Target, a bacterial cytochrome c: MKITTSFSIATLATLLITHFLFAQATDIKEIMTKANKAGGLFPQIQKGLKAPAPNWANLKNDSDELVSLATMLGKSKPPKGDAASWATMSKGYLDEATALKTAIAAMNKAGADAAIGKLATSCTGCHKAHKN

Starting binder, an 89-residue minibinder: QVISWKELKKIMRKFLREEGTFFDAYWRTDDFLEEIREELEEEGEEEKVKEIEELEDKFLDFADKVFKKYPGQQYGDVEFYDELFDEEQ

Structure prediction before any mutation:
């Protein structure tokens, strides 16, 4: 009895971890498409901040979604590289996306522009360490 | 044949003119190289895959310099970047 119960719990956890890892590789590409590629949230926010009269409500909605994607990215497993590096870099990305959201909520253009710069410069290091 | 670094720089300048920001040009260049690498991998062209990987390293190093020199980049003006493109000749 006790061994069968332990195997059932371990088997279920193994299946969930395997499914989660397989789905996460696909989720990372989708996250990058929604966040960073042409027409994505980052270029839309960057463009919106350049407007003479920024639409702060739209910027808030876009930055909220970017923080959500950054949170999901940190829960993903990258196709290569060590877990500690991924945790550090994805936390850095989330922290700067959060700083962008905070600046936008305060209608602080200078703070938002600074966070945009840090987000943009984070791409190359993460790609070199963790992208196939 | 795989693209040379000089040819890739010309493509990146074209992307920059079309996209208006280096951020968008970077991502478009990254996609372009990924598509080439994936095709070569599927064809079993191991030596050409190594060549594209070396080109990707040069691309990432160049892009890192651009992002670090111009943080908060808002420009679409190619002449603004000309110094860095010419420096890496």
């Amino acid at each position: 009895m006790k061994i069968t119960t332990s195997f059932s719990i371990a088997t279920l956890a193994t299946l969930l971890i395997t499914h989660f890892l397989f789905a996460q590789a696909t989720d990372i590409k989708e996250i990058m498409t929604k966040a960073n590629k042409a027409g994505g949230l980052f270029p839309q926010i960057q463009k919106g901040l350049k407007a003479p009269a920024p639409n702060w409500a739209n910027l808030k909605n876009d930055s909220d979604e970017l923080v959500s994607l950054a949170t999901m990215l940190g829960k993903s497993k990258p196709p290569k590289g060590d877990a500690a590096s991924w945790a550090t870099m994805s936390k850095g990305y989330l922290d700067e996306a959060t700083a962008l959201k905070t600046a936008i909520a305060a209608m602080n253009k200078a703070g938002a522009d600074a966070a945009i710069g840090k987000l943009a410069t984070s791409c190359t290091g993460c790609h070199k360490a963790h992208k196939n | 044949q795989v693209i040379s670094w000089k040819e890739l720089k010309k493509i990146m300048r074209k992307f920059l003119r079309e996209e208006g920001t280096f951020f968008d040009a970077y991502w478009r260049t990254d996609d372009f190289l990924e598509e080439i690498r994936e095709e070569l991998e599927e064809e079993g062209e191991e030596e050409k895959v190594k060549e594209i990987e070396e080109l990707e390293d040069k691309f990432l190093d160049f892009a890192d310099k651009v992002f670090k020199k111009y943080p908060g980049q808002q420009y679409g003006d190619v002449e603004f970047y000309d110094e860095l493109f010419d420096e890496e000749q």

The site is a mostly helical face of the target. A largely uncharged patch, including Met32, Phe42, Pro43, Ala120, Thr121, Cys123, Thr124 and His127, is bordered by lysines such as Lys29, Lys37, Lys128 and Lys131. The binder covers the patch with Phe23, Tyr26 and Trp27 from helix 2 and Leu60, Asp64 and Phe67 from helix 3, while acidic side chains pair with the lysines.

All structures and effects here come from computer prediction, and none is measured. Each mutant is compared with the parent sequence, meaning the best design up to that point. Mutations are always in the binder.

## Positions 23 and 24

What happens with Phe23→Leu and Asp24→Glu in helix 2? The mutant is predicted to bind worse. Phe23 lies against the target's Asn36, Phe42, Pro43 and Ala120, of which leucine keeps only Phe42. The longer Glu24 reaches a salt bridge with the target's Lys47, but this apparently cannot make up for the lost packing.

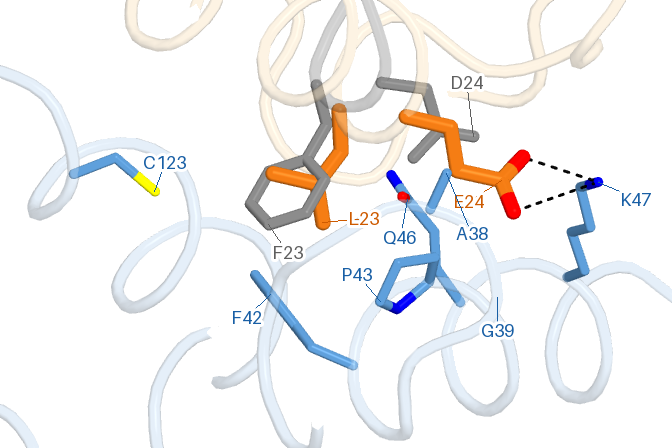
Phe23→Leu and Asp24→Glu near the target's Phe42, Pro43 and Lys47, with old side chains gray, new ones orange and target residues blue. In every panel, a dashed line is a polar contact in that particular model; the text counts only contacts that most of the models share.

## Positions 26 and 34

How does the binder take Tyr26→His with Glu34→Met? Computed binding drops sharply, and the mutant cannot be placed reliably on the target. In the parent sequence, Tyr26 packs against the target's Cys123, Thr124 and His127 and hydrogen-bonds to that histidine, while Glu34 pairs with Lys29 and Lys131. A smaller ring and a missing charge could each contribute.

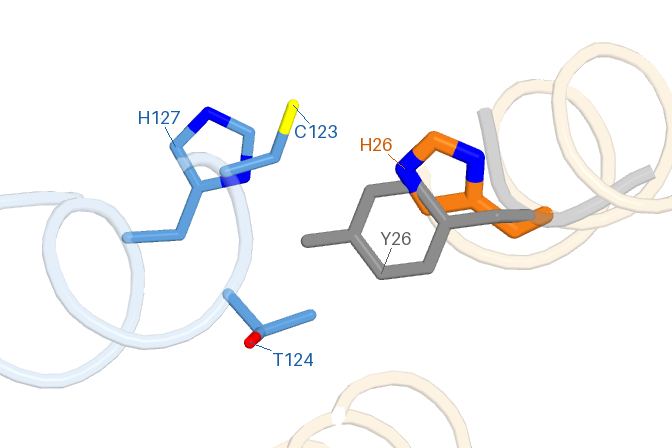
Tyr26→His beside the target's Cys123, Thr124 and His127.

## Positions 30, 31, 64 and 68

What about Asp30→Trp, Asp31→Trp, Asp64→Asn and Lys68→His together? The modelled interaction gets much weaker, with no trustworthy arrangement of the complex. Asp30 and Asp31 normally form salt bridges with the target's Lys131 and Lys37, which bulky, neutral tryptophans cannot do. The helix 3 mutations, near the target's Thr121 and Thr124, may share the blame.

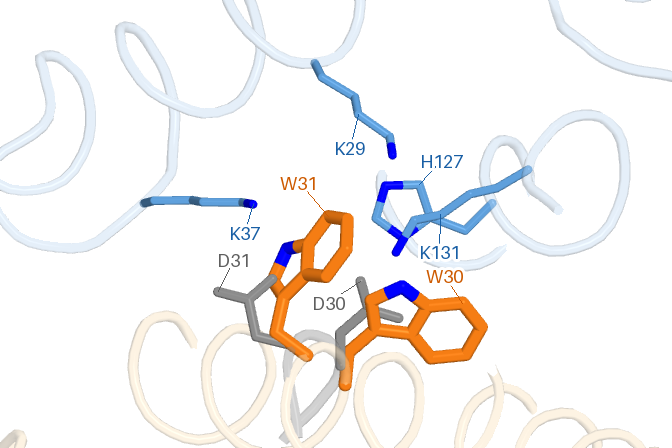
Asp30→Trp and Asp31→Trp near the target's Lys37 and Lys131, with the mutant laid onto the parent's pose.

## Positions 23 and 26

Where do Phe23→Val and Tyr26→Gln lead? To far worse predicted binding and an uncertain binding position. Valine is much shorter than phenylalanine, and glutamine can hydrogen-bond but lacks tyrosine's flat ring. Together they probably leave too little to cover the target from Phe42 across to His127.

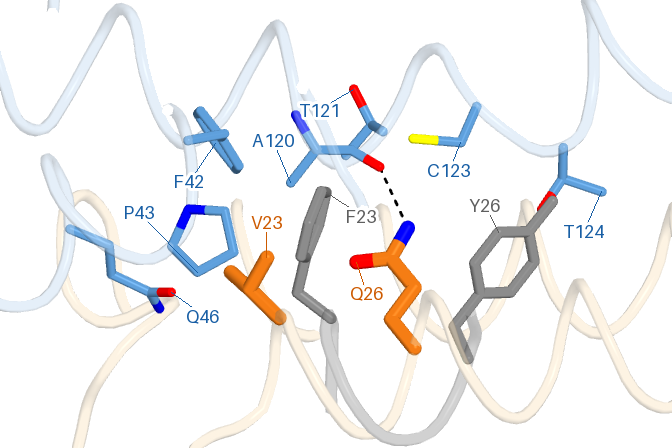
Phe23→Val and Tyr26→Gln near the target's Phe42, Pro43, Cys123 and Thr124.

## Positions 24 and 38

What do Asp24→Phe and Glu38→Leu do to helix 2? Computed binding goes down a long way. Asp24 only grazes the target's Pro43, whereas Phe24 packs against Lys37, Ala38 and Pro43. However, Leu38 gives up the salt bridge to the target's Lys29, and the binder's Phe23, Trp27 and Asp31 each lose some packing. The new ring may be nudging its neighbours out of place.

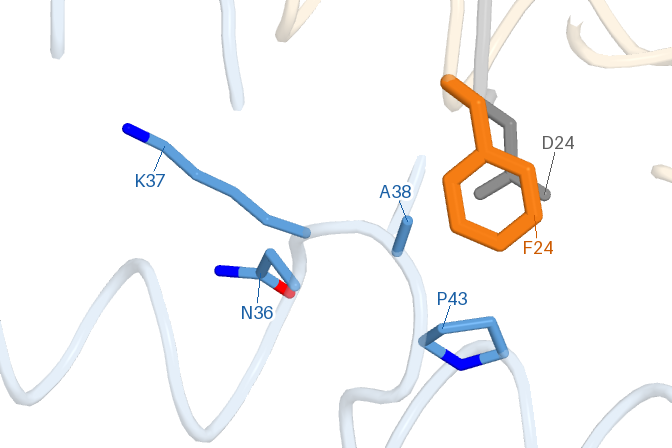
Asp24→Phe beside the target's Lys37, Ala38 and Pro43.

## Positions 53 and 60

How does helix 3 respond to Glu53→Arg and Leu60→Tyr? The modelled interaction gets stronger, and this mutant becomes the parent sequence. Leu60 touches the target's Thr124, His127 and Lys128, and tyrosine settles against the latter two. Its broad ring plausibly suits a histidine ring and a lysine's hydrocarbon stem. Arg53 just brushes the target's Asn132, where glutamate had no lasting contact, and its share of the gain is unknown.

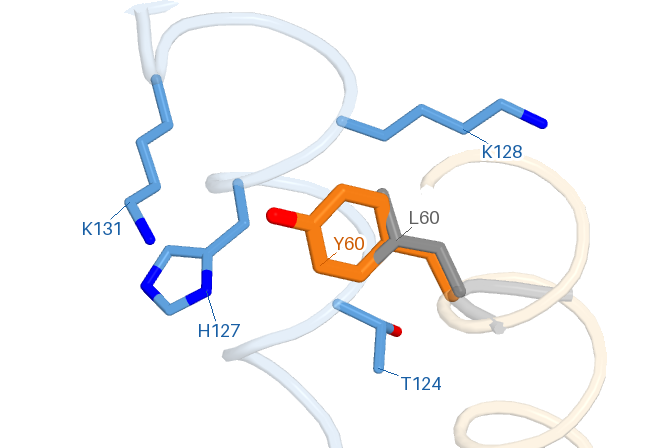
Leu60→Tyr beside the target's Thr124, His127 and Lys128.

## Positions 27, 34, 57 and 67

What comes of Trp27→Asp, Glu34→Gln, Asp57→Glu and Phe67→Tyr? This mutant is predicted to bind far worse. Trp27 spans the target's Met32, Asn36, Lys37, Cys123 and His127, while aspartate reaches only Lys37, forming a salt bridge. Gln34 trades its salt bridges for a hydrogen bond to the target's Lys131, Glu57 pairs with Lys128, and Tyr67 keeps phenylalanine's partners. Losing tryptophan's large surface is the likeliest cost, though it is not tested alone.

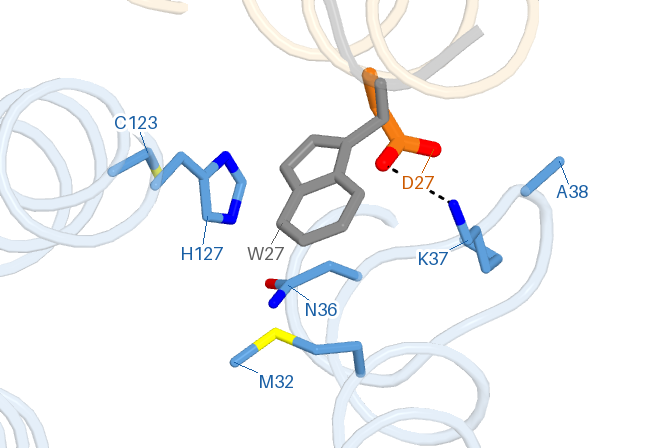
Trp27→Asp among the target's Met32, Asn36, Lys37 and His127.

## Positions 60 and 68

And Tyr60→Ala with Lys68→Glu? Computed binding falls steeply. Alanine still touches the target's Lys128 but no longer reaches His127, and Glu68 loses the lysine's packing against the target's Thr121. Although the binder's Asp64 picks up a salt bridge with Lys128, helix 3 seems to miss the lost surface more.

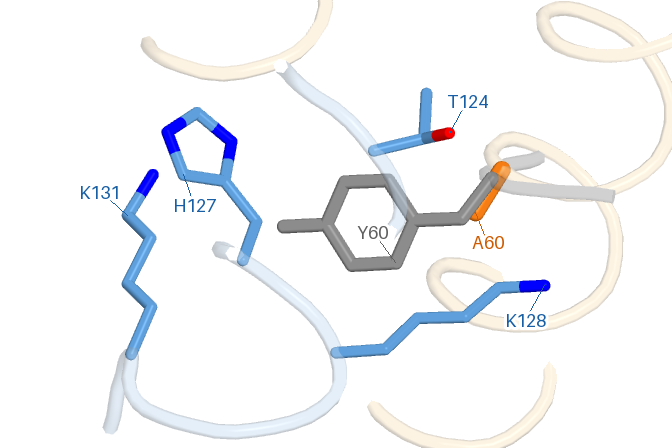
Tyr60→Ala beside the target's His127 and Lys128.

## Positions 30 and 64

What is the effect of Asp30→Ile and Asp64→Tyr? The mutant is predicted to bind better and takes over as the parent sequence. Ile30 packs against the target's Lys131 in place of a salt bridge. Tyr64 gives up aspartate's hydrogen bond to the target's Thr124 but lies across both Thr121 and Thr124, and the binder's Tyr60 now meets Thr124 too. Threonines carry methyl groups, so broader nonpolar cover may suit them, though either mutation could drive the gain.

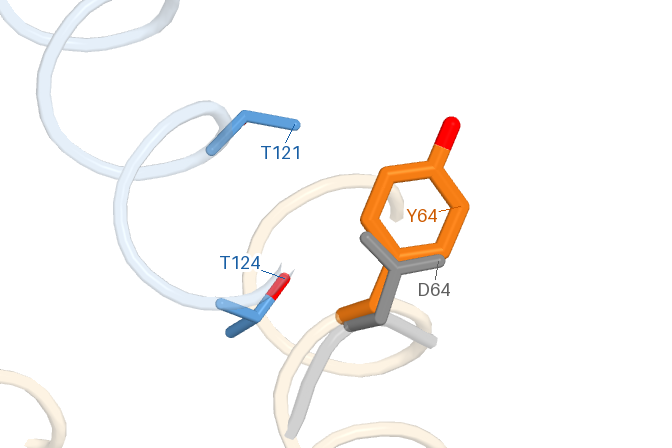
Asp64→Tyr beside the target's Thr121 and Thr124.

## Positions 30, 37, 57 and 71

How do Ile30→Val, Arg37→Asp, Asp57→Phe and Pro71→Thr play out? The modelled interaction becomes far weaker, and no dependable pose emerges. In the parent sequence, these positions meet the target's Lys131, the backbone of Asn132, Lys128 and, faintly, Gly117, respectively. Without a reliable structure, the loss cannot be traced to any of them.

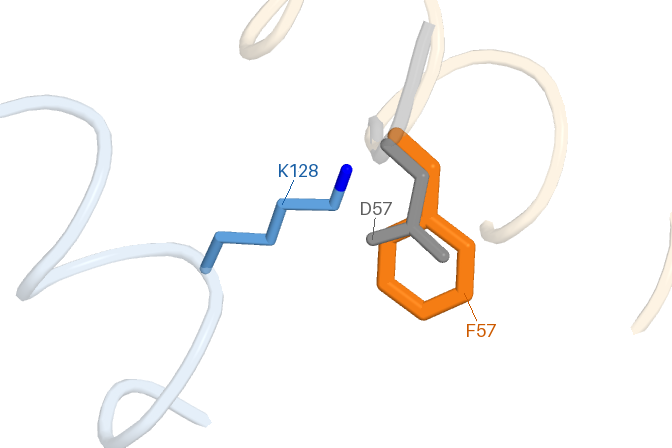
Asp57→Phe near the target's Lys128, with the mutant laid onto the parent's pose.

## Positions 74 and 84

What follows from Gln74→Ser in a loop and Leu84→Glu in helix 4? Computed binding stays about level, and the parent sequence is kept. Neither position holds a steady contact with the target before or after, which fits the lack of effect.

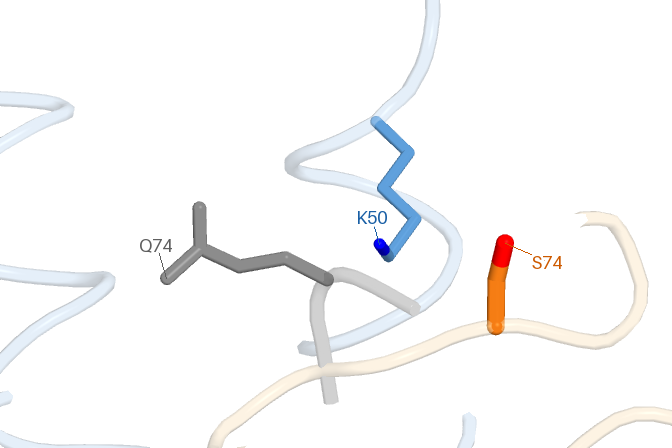
Gln74→Ser and the target's Lys50, with the parent binder laid onto the mutant's pose.

## Positions 60 and 73

What if Tyr60→Leu is paired with Gln73→Arg? The modelled interaction gets weaker. Leucine touches the same target residues as tyrosine, Thr124, His127 and Lys128, and loop position 73 stays clear of the target. The binder's Asp57 loses its packing on Lys128, while its Tyr75 gains contacts with the target's Gln46 and Lys50. These shifts give no clear explanation, but the result agrees with a preference for tyrosine at 60.

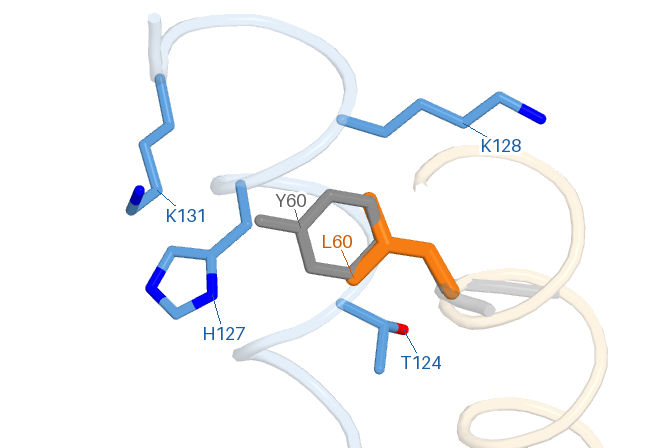
Tyr60→Leu beside the target's Thr124, His127 and Lys128.

## Positions 14, 72, 74 and 85

What do Lys14→Glu, Gly72→Lys, Gln74→Ser and Phe85→Ala do together? Computed binding goes up, and all four pass into the new parent sequence. Only Lys72 touches the target, reaching from its loop to pack against Asp113, where glycine has no side chain to offer. A positive residue plausibly suits this acidic spot, although indirect effects of the other mutations cannot be excluded.

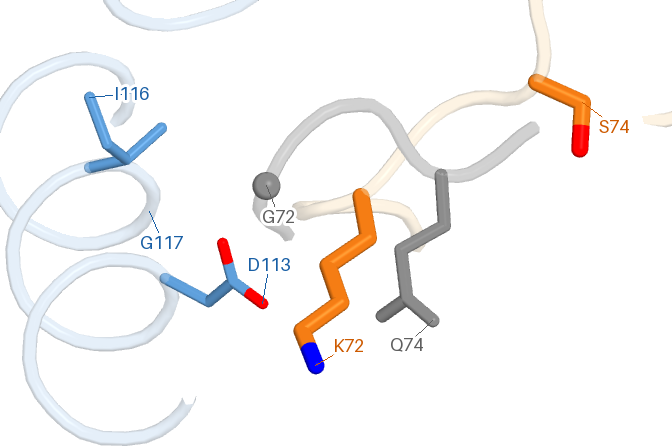
Gly72→Lys and Gln74→Ser, with the target's Asp113, Ile116 and Gly117.

## Positions 23 and 24 again

How do Phe23→His and Asp24→Gly fare? The mutant is predicted to bind worse. Histidine hydrogen-bonds to the target's Asn36 and still packs there and on Phe42, but loses Pro43 and Ala120. Like leucine, it seems to fill this spot less well than phenylalanine. Gly24 drops aspartate's light contacts and may also loosen the helix.

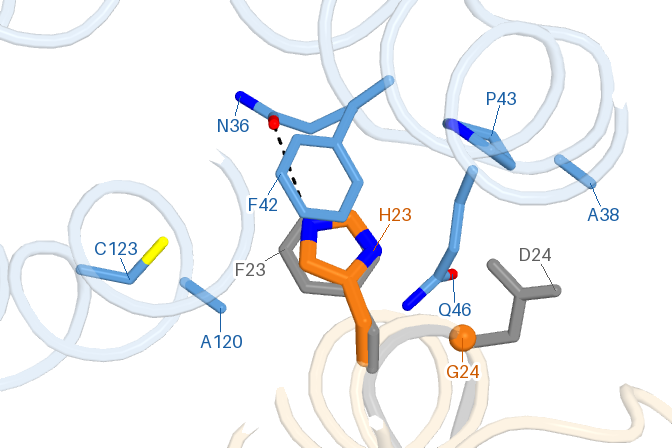
Phe23→His and Asp24→Gly near the target's Asn36, Phe42, Pro43 and Ala120.

## Positions 67 and 72

What results from Phe67→Asn with Lys72→Arg? The modelled interaction weakens greatly. Phe67 covers the target's Ala120, Thr121 and Thr124, whereas asparagine offers just a hydrogen bond to Thr124. Arg72 leaves the target's Asp113 and only skims Gly117 and Thr121. New salt bridges form along helix 2, but they do not appear to replace the lost packing.

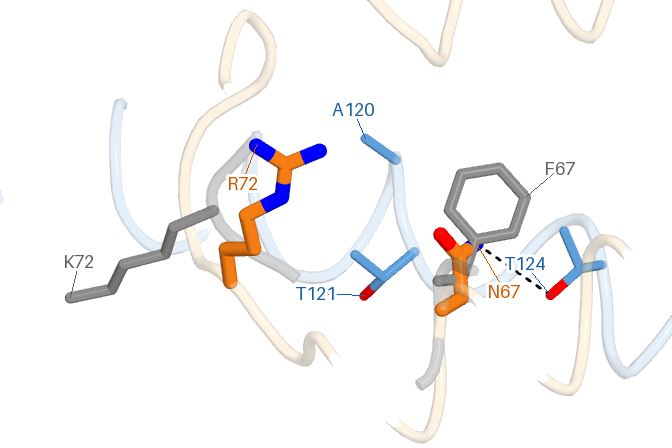
Phe67→Asn and Lys72→Arg near the target's Ala120, Thr121 and Thr124, with the parent binder laid onto the mutant's pose.

## Positions 23, 26, 30 and 60

How about Phe23→Leu, Tyr26→Val, Ile30→Asn and Tyr60→Ser? Predicted binding is much worse, and the binder's placement becomes doubtful. Smaller side chains replace rings that rest on the target's Phe42, Thr124 and His127, and position 30 turns polar. So much lost nonpolar surface probably leaves little to hold either helix on the target.

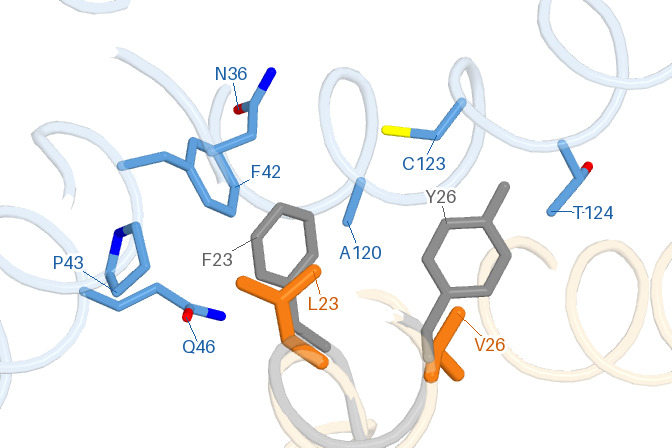
Phe23→Leu and Tyr26→Val near the target's Phe42, Cys123 and Thr124, with the mutant laid onto the parent's pose.

## Positions 24 and 64

What happens under Asp24→Glu and Tyr64→Arg? Computed binding goes down heavily. Glu24 again forms a salt bridge with the target's Lys47, while Arg64 keeps the target's Thr124 but loses Thr121. A flexible, positive side chain is probably a poor substitute for a ring on this lysine-rich face, though Glu24 may carry a cost too.

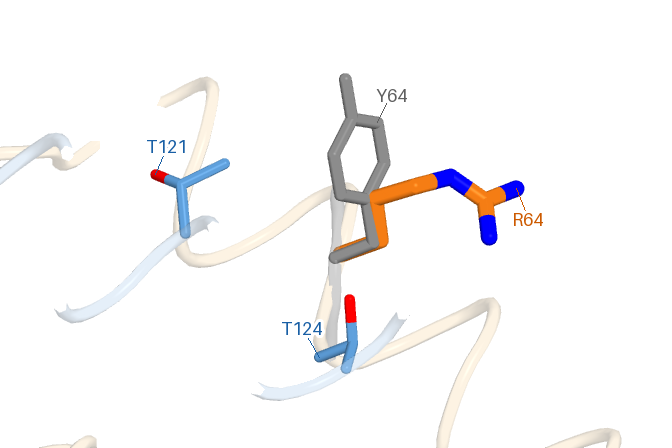
Tyr64→Arg beside the target's Thr121 and Thr124.

## Positions 23, 53, 60 and 64

Where do Phe23→Leu, Arg53→Glu, Tyr60→Leu and Tyr64→Asp leave the binder? It is predicted to bind far worse. Leu23 again holds only the target's Phe42, Glu53 loses the faint touch on Asn132, and Leu60 keeps tyrosine's partners. Asp64 regains its hydrogen bond to the target's Thr124 but uncovers Thr121. Three of these mutations undo accepted changes, and the combined loss again points toward the rings.

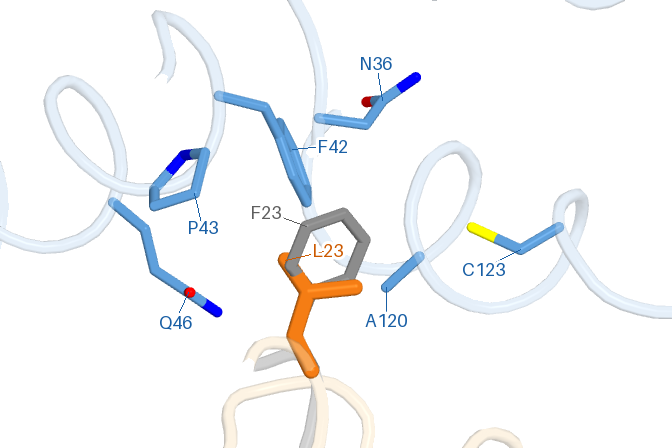
Phe23→Leu near the target's Asn36, Phe42, Pro43 and Ala120.

## What this target wants

The best design carries Lys14→Glu, Asp30→Ile, Glu53→Arg, Leu60→Tyr, Asp64→Tyr, Gly72→Lys, Gln74→Ser and Phe85→Ala. It is predicted to bind far better than the starting binder, with a confidently modelled interface.

Its sequence: QVISWKELKKIMREFLREEGTFFDAYWRTIDFLEEIREELEEEGEEEKVKEIRELEDKFYDFAYKVFKKYPKQSYGDVEFYDELADEEQ

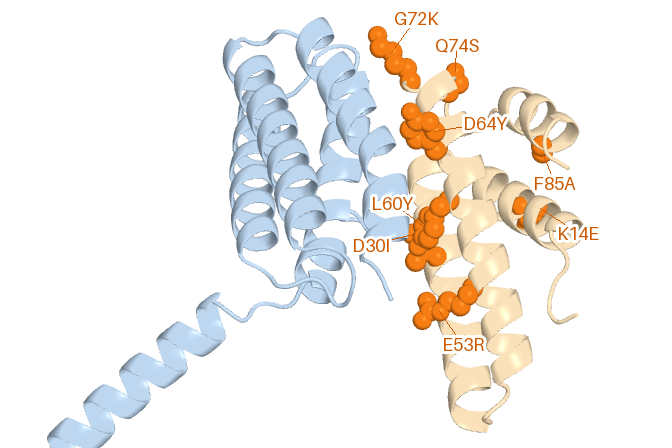
The final complex, with the target pale blue, the binder pale orange and side chains that differ from the start as orange spheres.

The predictions favor broad aromatic cover of the target's uncharged patch. On the binder's helix 2, that means Phe23 against the target's Phe42 and Pro43, Tyr26 packing on and hydrogen-bonding to His127, and Trp27 reaching from Met32 to His127. On helix 3, it means Tyr60 over the target's His127 and Lys128, with Tyr64 and Phe67 across Thr121 and Thr124.

Around the edge, the favored design keeps the binder's Asp31, Glu34 and Asp61 paired with the target's Lys37, Lys131 and Lys128. It also has isoleucine at 30 and a loop lysine at 72 against the target's Asp113. Since mutations always come in groups, each single preference remains an inference.

The predictions argue against shrinking the rings or exchanging them for small polar or charged side chains, even when a hydrogen bond or salt bridge appears in return. They also discourage replacing Asp24, or putting tryptophans at 30 and 31. On this face, computed binding is best with the aromatic centre filled and the acidic partners of the surrounding lysines largely kept.